# Side-chain swaps in an antibody Fv against the phosphatase TM_1254

The surface this antibody covers on its target, the phosphorylated carbohydrates phosphatase TM_1254 from Bacillota, is built from helices, the loops beside them and a little strand. It mixes charged side chains with nonpolar and aromatic ones.

Target sequence: MRGAIFDVDGTLLDSMQVWWDVVVDFFKEHGVELPYEEAKEYKEMTMNESIPTIKNRLNLDLSFEELSNTFMHMGLKQYETTVPLKKGADKYLKKLHNSGIKIAIATSGYEELCKTAFTRLGVWNYIDACAFSSEVGVNKSNPDVYLLAAKRIGIPPEECTVFEDITTGIGGAKKGGFSTCAIFDETNADETDALKQLSDHYITGWEELL

Starting Fv: VH: QVQLQESGPGLVKPSETLSLTCTVSGFPIDDDALHWVRQAPGKGLEWLGVIFLFGRTKYNTPFTSRLTISVDTSKNQFSLKLSSVTAADTAVYYCARIEAEYLDHWGQGTLVTVSS VL: EIVLTQSPDFQSVTPKEKVTITCRASQSVFFSFHWYQQKPDQSPKLLIKHFTRLESGIPSRFSGSGSGTDFTLTINSLEAEDAATYYCQQSLNYPWTFGQGTKLEIK

The two are predicted to dock like this:
Amino acid sequence: MRGAIFDVDGTLLDSMQVWWDVVVDFFKEHGVELPYEEAKEYKEMTMNESIPTIKNRLNLDLSFEELSNTFMHMGLKQYETTVPLKKGADKYLKKLHNSGIKIAIATSGYEELCKTAFTRLGVWNYIDACAFSSEVGVNKSNPDVYLLAAKRIGIPPEECTVFEDITTGIGGAKKGGFSTCAIFDETNADETDALKQLSDHYITGWEELL
Amino acid sequence: QVQLQESGPGLVKPSETLSLTCTVSGFPIDDDALHWVRQAPGKGLEWLGVIFLFGRTKYNTPFTSRLTISVDTSKNQFSLKLSSVTAADTAVYYCARIEAEYLDHWGQGTLVTVSS
Amino acid sequence: EIVLTQSPDFQSVTPKEKVTITCRASQSVFFSFHWYQQKPDQSPKLLIKHFTRLESGIPSRFSGSGSGTDFTLTINSLEAEDAATYYCQQSLNYPWTFGQGTKLEIK
């Protein structure tokens, strides 16, 4: 491995709390104060479960990807202030940096917010390049964002590992010829068996690689 | 320094194809997406479409059958072709570079007049 | 498609005055909202990104505010060089759309 390409949300960042806050705020923006029992149901859902339910509940004419991007935008403030790294992510990034391995991020988010969050968390200096789904015009079920990340760090895909927390991203990375490592995230617990089957490696936390 | 420069014919006849190029310098042509925006005389800005880094495109709905955006990396050029033009296509045409999700660098624009 | 409606269409202004321009989106655009300035015979220039963040090199007299569907551009002490047309823009969904523009002229 000469290059490491990381997803951000659910992979490097512990962004689970951001998701639930965003859902509540999204309903408010659409004129709906969620009843406590309905809000409780969304907290028990994964992202894959909640997005179709929210689309139907609010009668939205948005794609899964469009609504997912909307929720990312709503979380921007928390990236600037409060979102923590996953446990051990800083140590693993430092280990790779000190080993001469090139590090990139591949995200559906925004450079300025990723830079702001990672600067606050003390890891921005380890990141050699960024790639954003908006730059390639397709979501992570396609390899394009990972291929762009690899190109920007100057390492061929076959010498890179992509780190992701969802089957969509692992599938996209495999189409690009990357080695894949899935990491557990509570928001995607329903995908654990699929991730173990699809990925070259599966870890429950960054400390397994230290 | 990032620079974008539109070029092409200033006059196009109705029913013909409008063809423009955007020459880029100061950044790798395969490093950012490129957008096309136009402005009819005395009117506002109208987004036409985008070409992404690996050649995928998205076009504004009225133009999906008439618009083609492409890239020639060997010439450091993006191209716009708009077929079957009418007087309504008379506008200043801009190419613009995206940074994340906003247009941070714009070309100077080129006026295209559609007239017999 | 997301429609952006600016107000006013035109305003005649005096230097040193506070100027306010509004933009309303037909649906929430959250943070995917930007302001551009276009001076006569010039290309548009990015002024404010993500509705509150000034682009590098933009004077501090410019500020942006708002939430969801209602956004405001403020010029706290107008300078003569601020005579221009101002456009709001959303990047949440394709097609990207602009407001119709607000033209400021100096009296």

All structures and binding outcomes here come from computation, and none has been measured. Residues are numbered sequentially along each chain, with no antibody numbering scheme applied.

In the starting model, heavy-chain Phe52, Leu53 and Phe54 of the CDR-H2 loop lie against the target's Glu135 to Gly137 stretch and the helix bearing Leu147 and Leu148. Heavy-chain Asp30, Asp31 and Arg56 form salt bridges with target Lys151, Arg152 and Asp144, respectively. The light chain reaches target Leu76 and Glu112. Each variant is built on the running best and compared with it, beginning with this design.

## Heavy-chain F52N and E101Y, light-chain F30V

Combining heavy-chain F52N and E101Y with light-chain F30V gives a poorer predicted binder than the start. Before the swaps, heavy-chain Phe52 covers target Glu135, Val136 and Gly137, heavy-chain Glu101 hydrogen-bonds to target Tyr110, and light-chain Phe30 has no lasting contact. The variant cannot be placed reliably on the target, so its contacts are unknown and no single swap can be blamed.

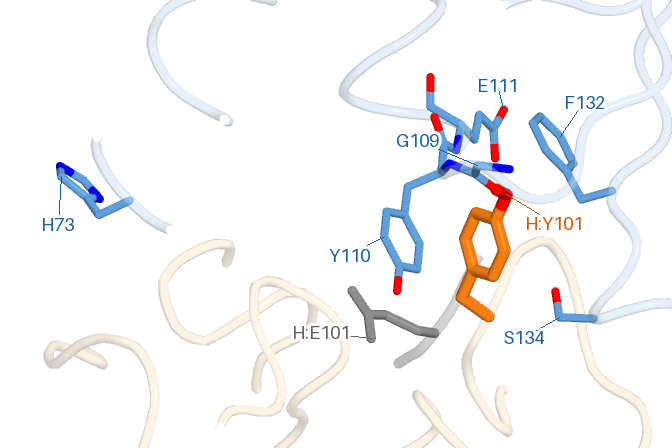
Heavy-chain E101Y near target Tyr110, Glu111 and Ser134, with the old side chain gray, the new one orange and target residues blue. Dashes in these pictures mark polar contacts in a single prediction; a bond that most other predictions lack is treated as absent in the text.

## Heavy-chain F54Y

Heavy-chain F54Y scores below the running best. The phenylalanine rests against target Val136, Asp144, Leu147 and Leu148, while the tyrosine version yields no dependable pose. Tyrosine adds only a hydroxyl, which suggests that this largely nonpolar patch has either no room or no suitable partner for it.

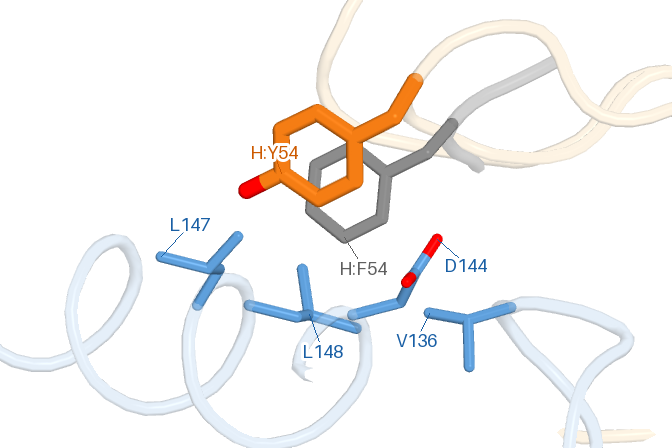
Heavy-chain F54Y among target Val136, Asp144, Leu147 and Leu148.

## Heavy-chain F52Q, L53G and F54S

With heavy-chain F52Q, L53G and F54S, the Fv is a poorer predicted binder. The original side chains form a continuous hydrophobic surface over target Glu135, Val136, Leu148 and their neighbours. Making them polar or removing them probably dismantles that surface, though the new pose is too uncertain to confirm it.

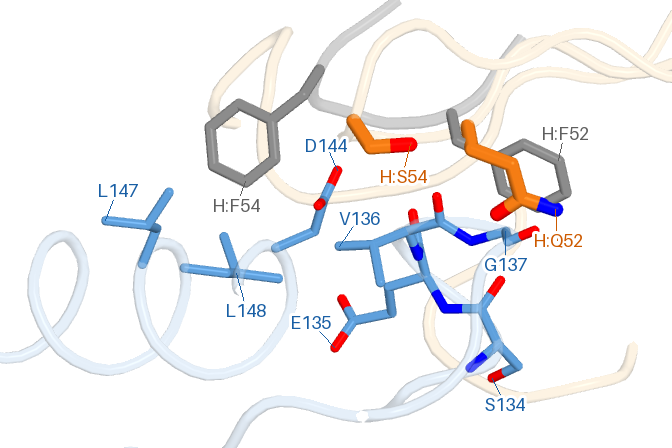
Heavy-chain F54S and F52Q, laid onto the earlier design's pose, with target Glu135, Val136, Leu147 and Leu148.

## Heavy-chain D31Y and R56W, light-chain L92Q

The variant carrying heavy-chain D31Y and R56W and light-chain L92Q scores below the running best. Neutral aromatics cannot reproduce the salt bridges from heavy-chain Asp31 to target Arg152 and from heavy-chain Arg56 to target Asp144. Light-chain Leu92 has no stable contact to lose. The missing charges are a plausible cause, but there is no trustworthy pose to inspect.

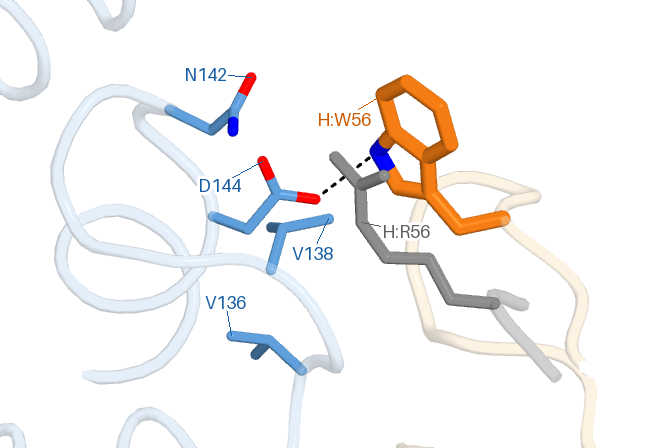
Heavy-chain R56W beside target Val136, Val138, Asn142 and Asp144.

## Heavy-chain R56L

On its own, heavy-chain R56L makes a poorer predicted binder. Arginine both leans on target Val138 and pairs its charge with target Asp144. Leucine could offer packing but nothing for a carboxylate, so the lost polar contact is the likely cost, although the variant's placement is unresolved.

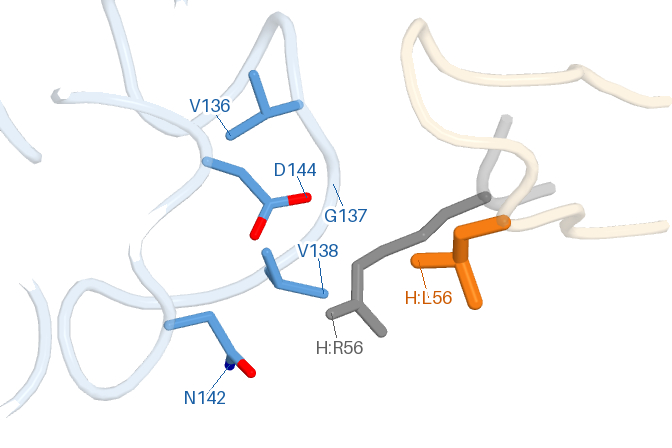
Heavy-chain R56L near target Val138, Asn142 and Asp144.

## Heavy-chain F54K

The heavy-chain F54K swap scores below the running best. Lysine might in principle pair with target Asp144, but no convincing pose emerges. A flexible, charged side chain is presumably a poor substitute for a flat ring against target Val136, Leu147 and Leu148.

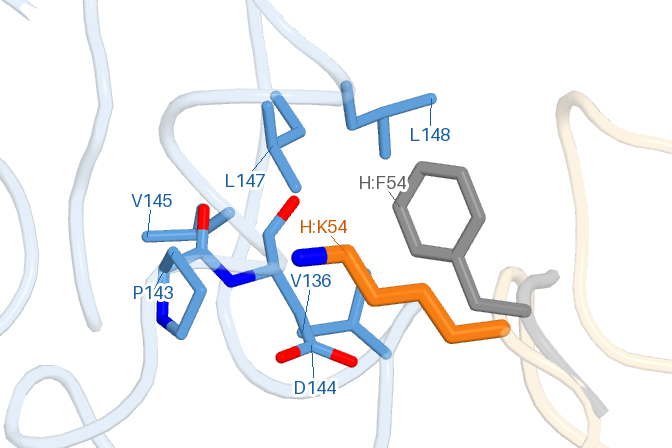
Heavy-chain F54K, superimposed on the earlier design's pose, with target Val136, Asp144, Leu147 and Leu148.

## Heavy-chain F52V

Heavy-chain F52V is a poorer predicted binder than the start, which remains the running best. The phenylalanine ring spans target Glu135 to Gly137, where glycine leaves the backbone accessible. Short, branched valine probably cannot cover the same stretch, but the model does not settle on a position for this variant.

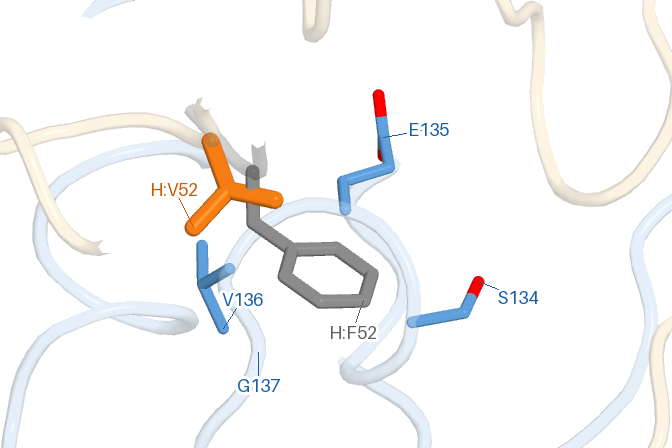
Heavy-chain F52V alongside target Ser134, Glu135, Val136 and Gly137.

## Heavy-chain D32Y

Heavy-chain D32Y scores far above the start and becomes the running best. Neither the aspartate nor the tyrosine holds a steady contact with the target, so direct contacts do not explain the gain.

The differences appear elsewhere. Light-chain Phe30 and Leu92 now meet target His73, and that leucine also gains a backbone hydrogen bond with target Asn69. Hydrogen bonds from heavy-chain Asp31 to target Arg152 and from heavy-chain Tyr102 to target Glu112 disappear. Tyrosine may reshape the binder's loops, or shedding a negative charge near target Glu135 may help.

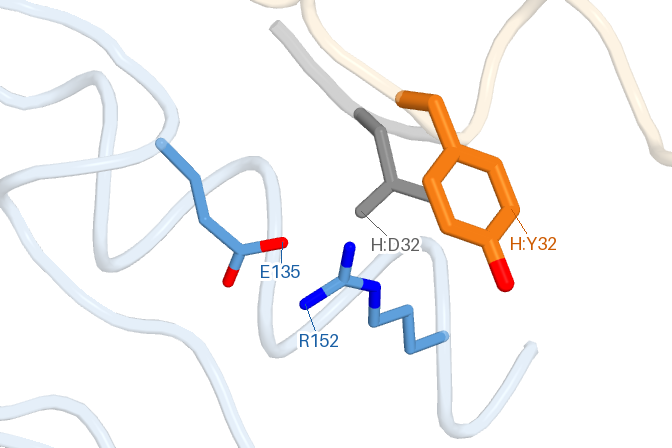
Heavy-chain D32Y with target Glu135 and Arg152.

## Heavy-chain L53V and I98Q, light-chain F31L

Adding heavy-chain L53V and I98Q and light-chain F31L produces a better predicted binder, and all three are carried forward. Heavy-chain Gln98 hydrogen-bonds to the backbone of target Ser134, which the isoleucine side chain cannot do. Heavy-chain Val53 stays against target Leu148 but gives up leucine's packing and backbone hydrogen bond with Glu135. Light-chain Leu31 retains target Leu76 and Tyr110 while trading His73 for Leu113.

The whole pose also shifts, bringing heavy-chain Asp31 into a salt bridge with target Lys151. The glutamine's bond is an attractive explanation, but its effect is not isolated.

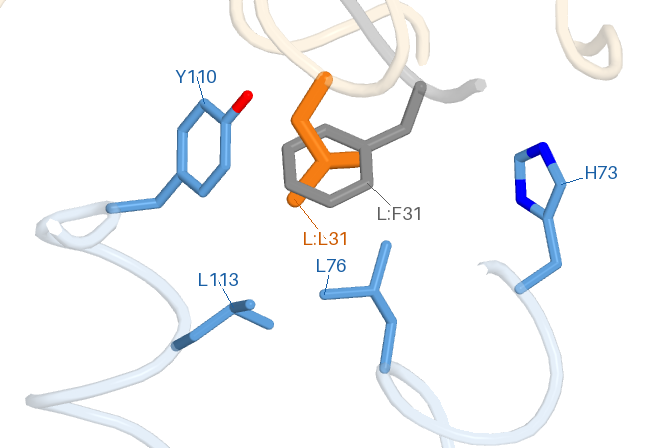
Light-chain F31L among target His73, Leu76, Tyr110 and Leu113.

## Heavy-chain R56W and K58N, light-chain L31V

Together, heavy-chain R56W and K58N and light-chain L31V score below the running best. Heavy-chain Trp56 still touches target Val138 and replaces the salt bridge to Asp144 with a hydrogen bond. Heavy-chain Asn58 loses lysine's contact with target Gly137, and light-chain Val31 falls short of target Leu113. The shortened side chains could matter as much as the tryptophan.

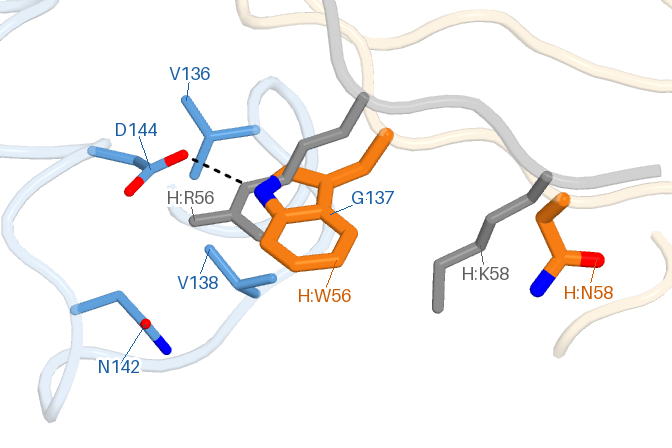
Heavy-chain R56W and K58N near target Gly137, Val138 and Asp144.

## Light-chain T52F

Light-chain T52F gives a better predicted binder and joins the running best. Threonine makes no consistent contact from this CDR-L2 position, whereas phenylalanine reaches target Glu112. Even a charged residue such as glutamate offers methylene groups for a ring to lie on, and that added packing may account for the gain. Elsewhere, heavy-chain Ala100 picks up target Phe132, while heavy-chain Asp31 loses its salt bridge to target Arg152.

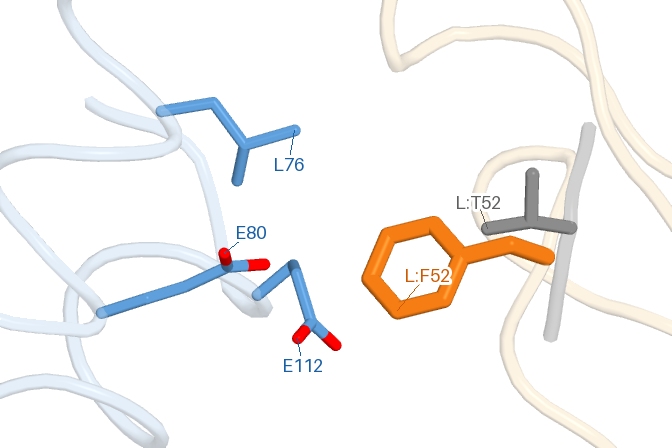
Light-chain T52F beside target Leu76, Glu80 and Glu112.

## Heavy-chain Y32N, F54P and E101P

The combination of heavy-chain Y32N, F54P and E101P scores far below the running best. Heavy-chain Pro54 loses the ring's hold on target Asp144, Leu147 and Leu148. Heavy-chain Tyr32 and Glu101 only graze the target beforehand, yet D32Y shows that such a position can matter. Prolines also restrict the backbone, so lost packing and distorted loops may both contribute.

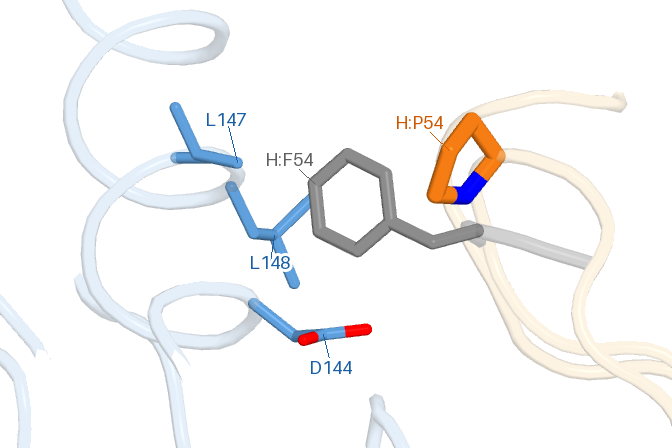
Heavy-chain F54P with target Asp144, Leu147 and Leu148.

## Heavy-chain D31L, F52L and A100G

Swapping in heavy-chain D31L, F52L and A100G makes a far poorer predicted binder. Heavy-chain Leu31 lies against target Lys151 and Arg152 but cannot form aspartate's salt bridge. Heavy-chain Leu52 touches only Val136 of the target stretch that the ring covers. Heavy-chain Gly100 keeps the backbone hydrogen bond to target Ser134 but lacks alanine's packing against Glu111 and Phe132. Each swap gives something up, and their shares cannot be separated.

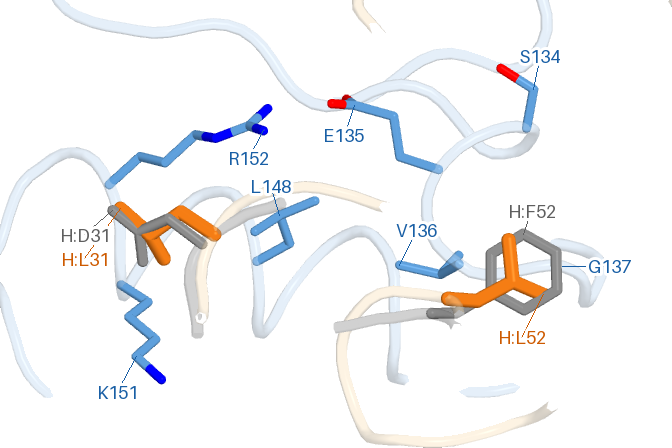
Heavy-chain D31L and F52L with target Glu135, Val136, Gly137, Lys151 and Arg152.

## Heavy-chain A100Y, light-chain Q27K and S32F

Heavy-chain A100Y with light-chain Q27K and S32F scores far below the running best. The new contacts do not readily explain this. Heavy-chain Tyr100 preserves alanine's contacts and adds a hydrogen bond to target Glu111, light-chain Phe32 settles on target Tyr110, and light-chain Lys27 loses only a glancing touch of target Glu65. Heavy-chain Tyr102 does lose its own hydrogen bond to target Glu111, so the larger rings may be crowding their neighbours.

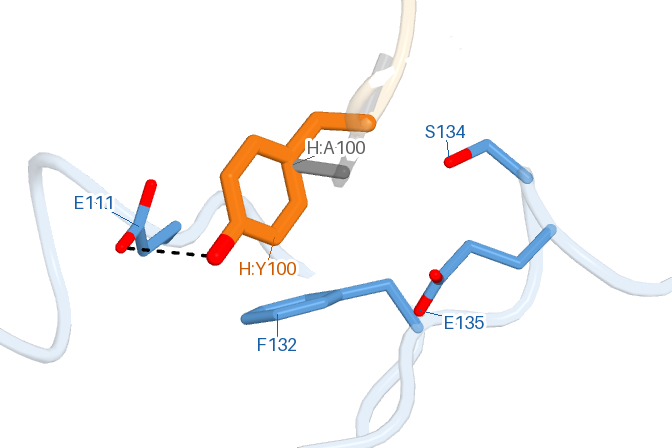
Heavy-chain A100Y among target Glu111, Phe132, Ser134 and Glu135.

## Heavy-chain F54L and R56T, light-chain R53K

With heavy-chain F54L and R56T and light-chain R53K, the design is a far poorer predicted binder. Heavy-chain Leu54 touches target Asp144 but no longer Leu147 or Leu148. Heavy-chain Thr56 loses both the packing on target Val138 and the salt bridge to Asp144. Light-chain Lys53 preserves the salt bridge to target Glu112, which makes the heavy-chain swaps the likelier causes.

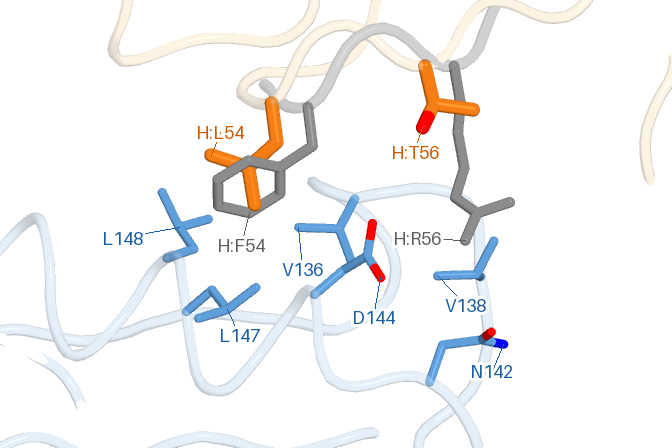
Heavy-chain F54L and R56T near target Val138, Asp144, Leu147 and Leu148.

## Heavy-chain R56H

Heavy-chain R56H scores about level with the running best and is not carried forward. Histidine maintains the contact with target Val138 and hydrogen-bonds to Asp144 in place of the salt bridge. Set beside R56L, made on an earlier background, this suggests that a polar partner for target Asp144 can suffice without a full positive charge.

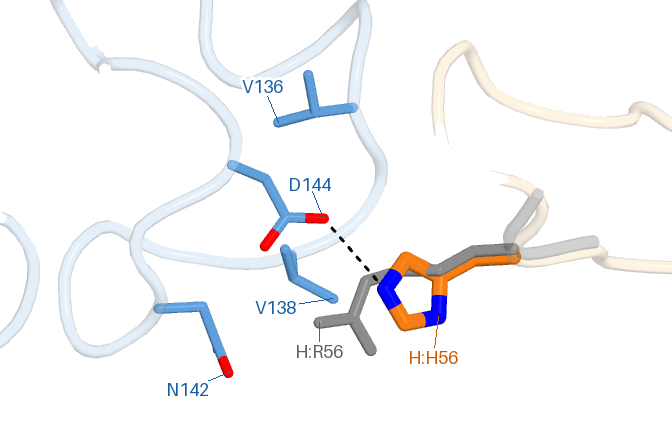
Heavy-chain R56H beside target Val136, Val138, Asn142 and Asp144.

## Heavy-chain V53F

The heavy-chain V53F swap yields a poorer predicted binder. Like valine, the ring touches target Leu148, and it also reaches Lys151. However, heavy-chain Phe54 loses its own contact with target Leu148, so the extra bulk may displace a more useful neighbour.

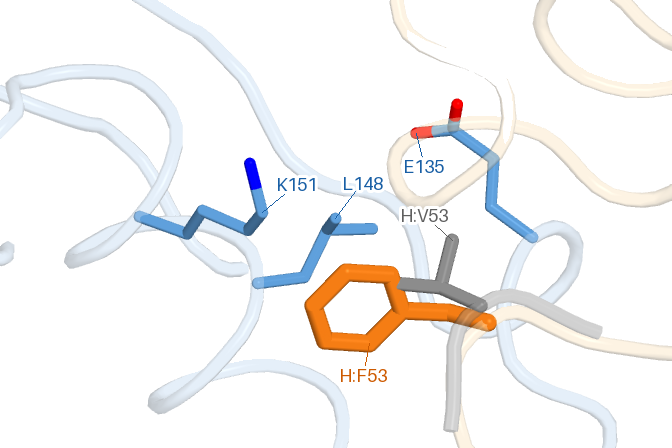
Heavy-chain V53F with target Glu135, Leu148 and Lys151.

## The resulting design

The overall best carries heavy-chain D32Y, L53V and I98Q with light-chain F31L and T52F. It is a far better predicted binder than the start, and its interface is modelled with confidence.

Final Fv: VH: QVQLQESGPGLVKPSETLSLTCTVSGFPIDDYALHWVRQAPGKGLEWLGVIFVFGRTKYNTPFTSRLTISVDTSKNQFSLKLSSVTAADTAVYYCARQEAEYLDHWGQGTLVTVSS VL: EIVLTQSPDFQSVTPKEKVTITCRASQSVFLSFHWYQQKPDQSPKLLIKHFFRLESGIPSRFSGSGSGTDFTLTINSLEAEDAATYYCQQSLNYPWTFGQGTKLEIK

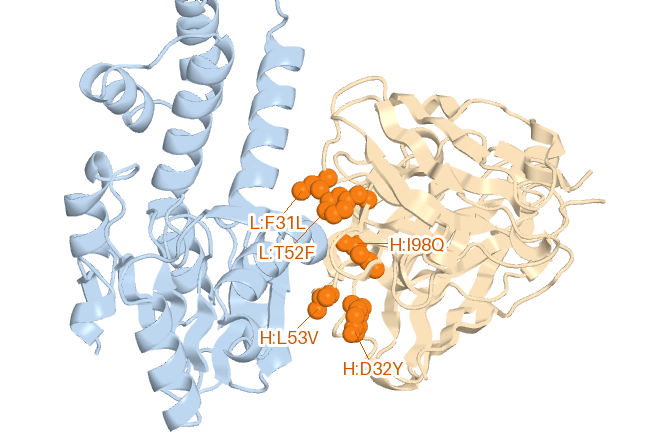
The whole final complex, with the target pale blue, the binder pale orange and side chains that differ from the start as orange spheres.

## What this target wants from a binder

The predictions favor phenylalanine at heavy-chain positions 52 and 54, the first lying over target Glu135 to Gly137 and the second against Leu147 and Leu148. Between them, a modest aliphatic residue fares better than another ring. Heavy-chain position 56 suits arginine or histidine, which touch target Val138 while offering Asp144 a polar partner. Tyrosine is strongly preferred to aspartate at heavy-chain position 32, apparently for indirect reasons.

Around this core, the favored design sets heavy-chain Asp30 and Asp31 by target Lys151 and Arg152, and heavy-chain Gln98 and the small Ala100 at target Ser134. Light-chain Leu31 meets target Tyr110 and Leu113. None of these is tested alone, whereas light-chain Phe52, against target Glu112, has the support of a single swap.

The predictions argue against shrinking the CDR-H2 phenylalanines or making them polar, and against leaving target Asp144 without a polar partner. More tentatively, they disfavor prolines in the contacting loops and added bulk near target Tyr110 and Glu111, even when that bulk brings new contacts.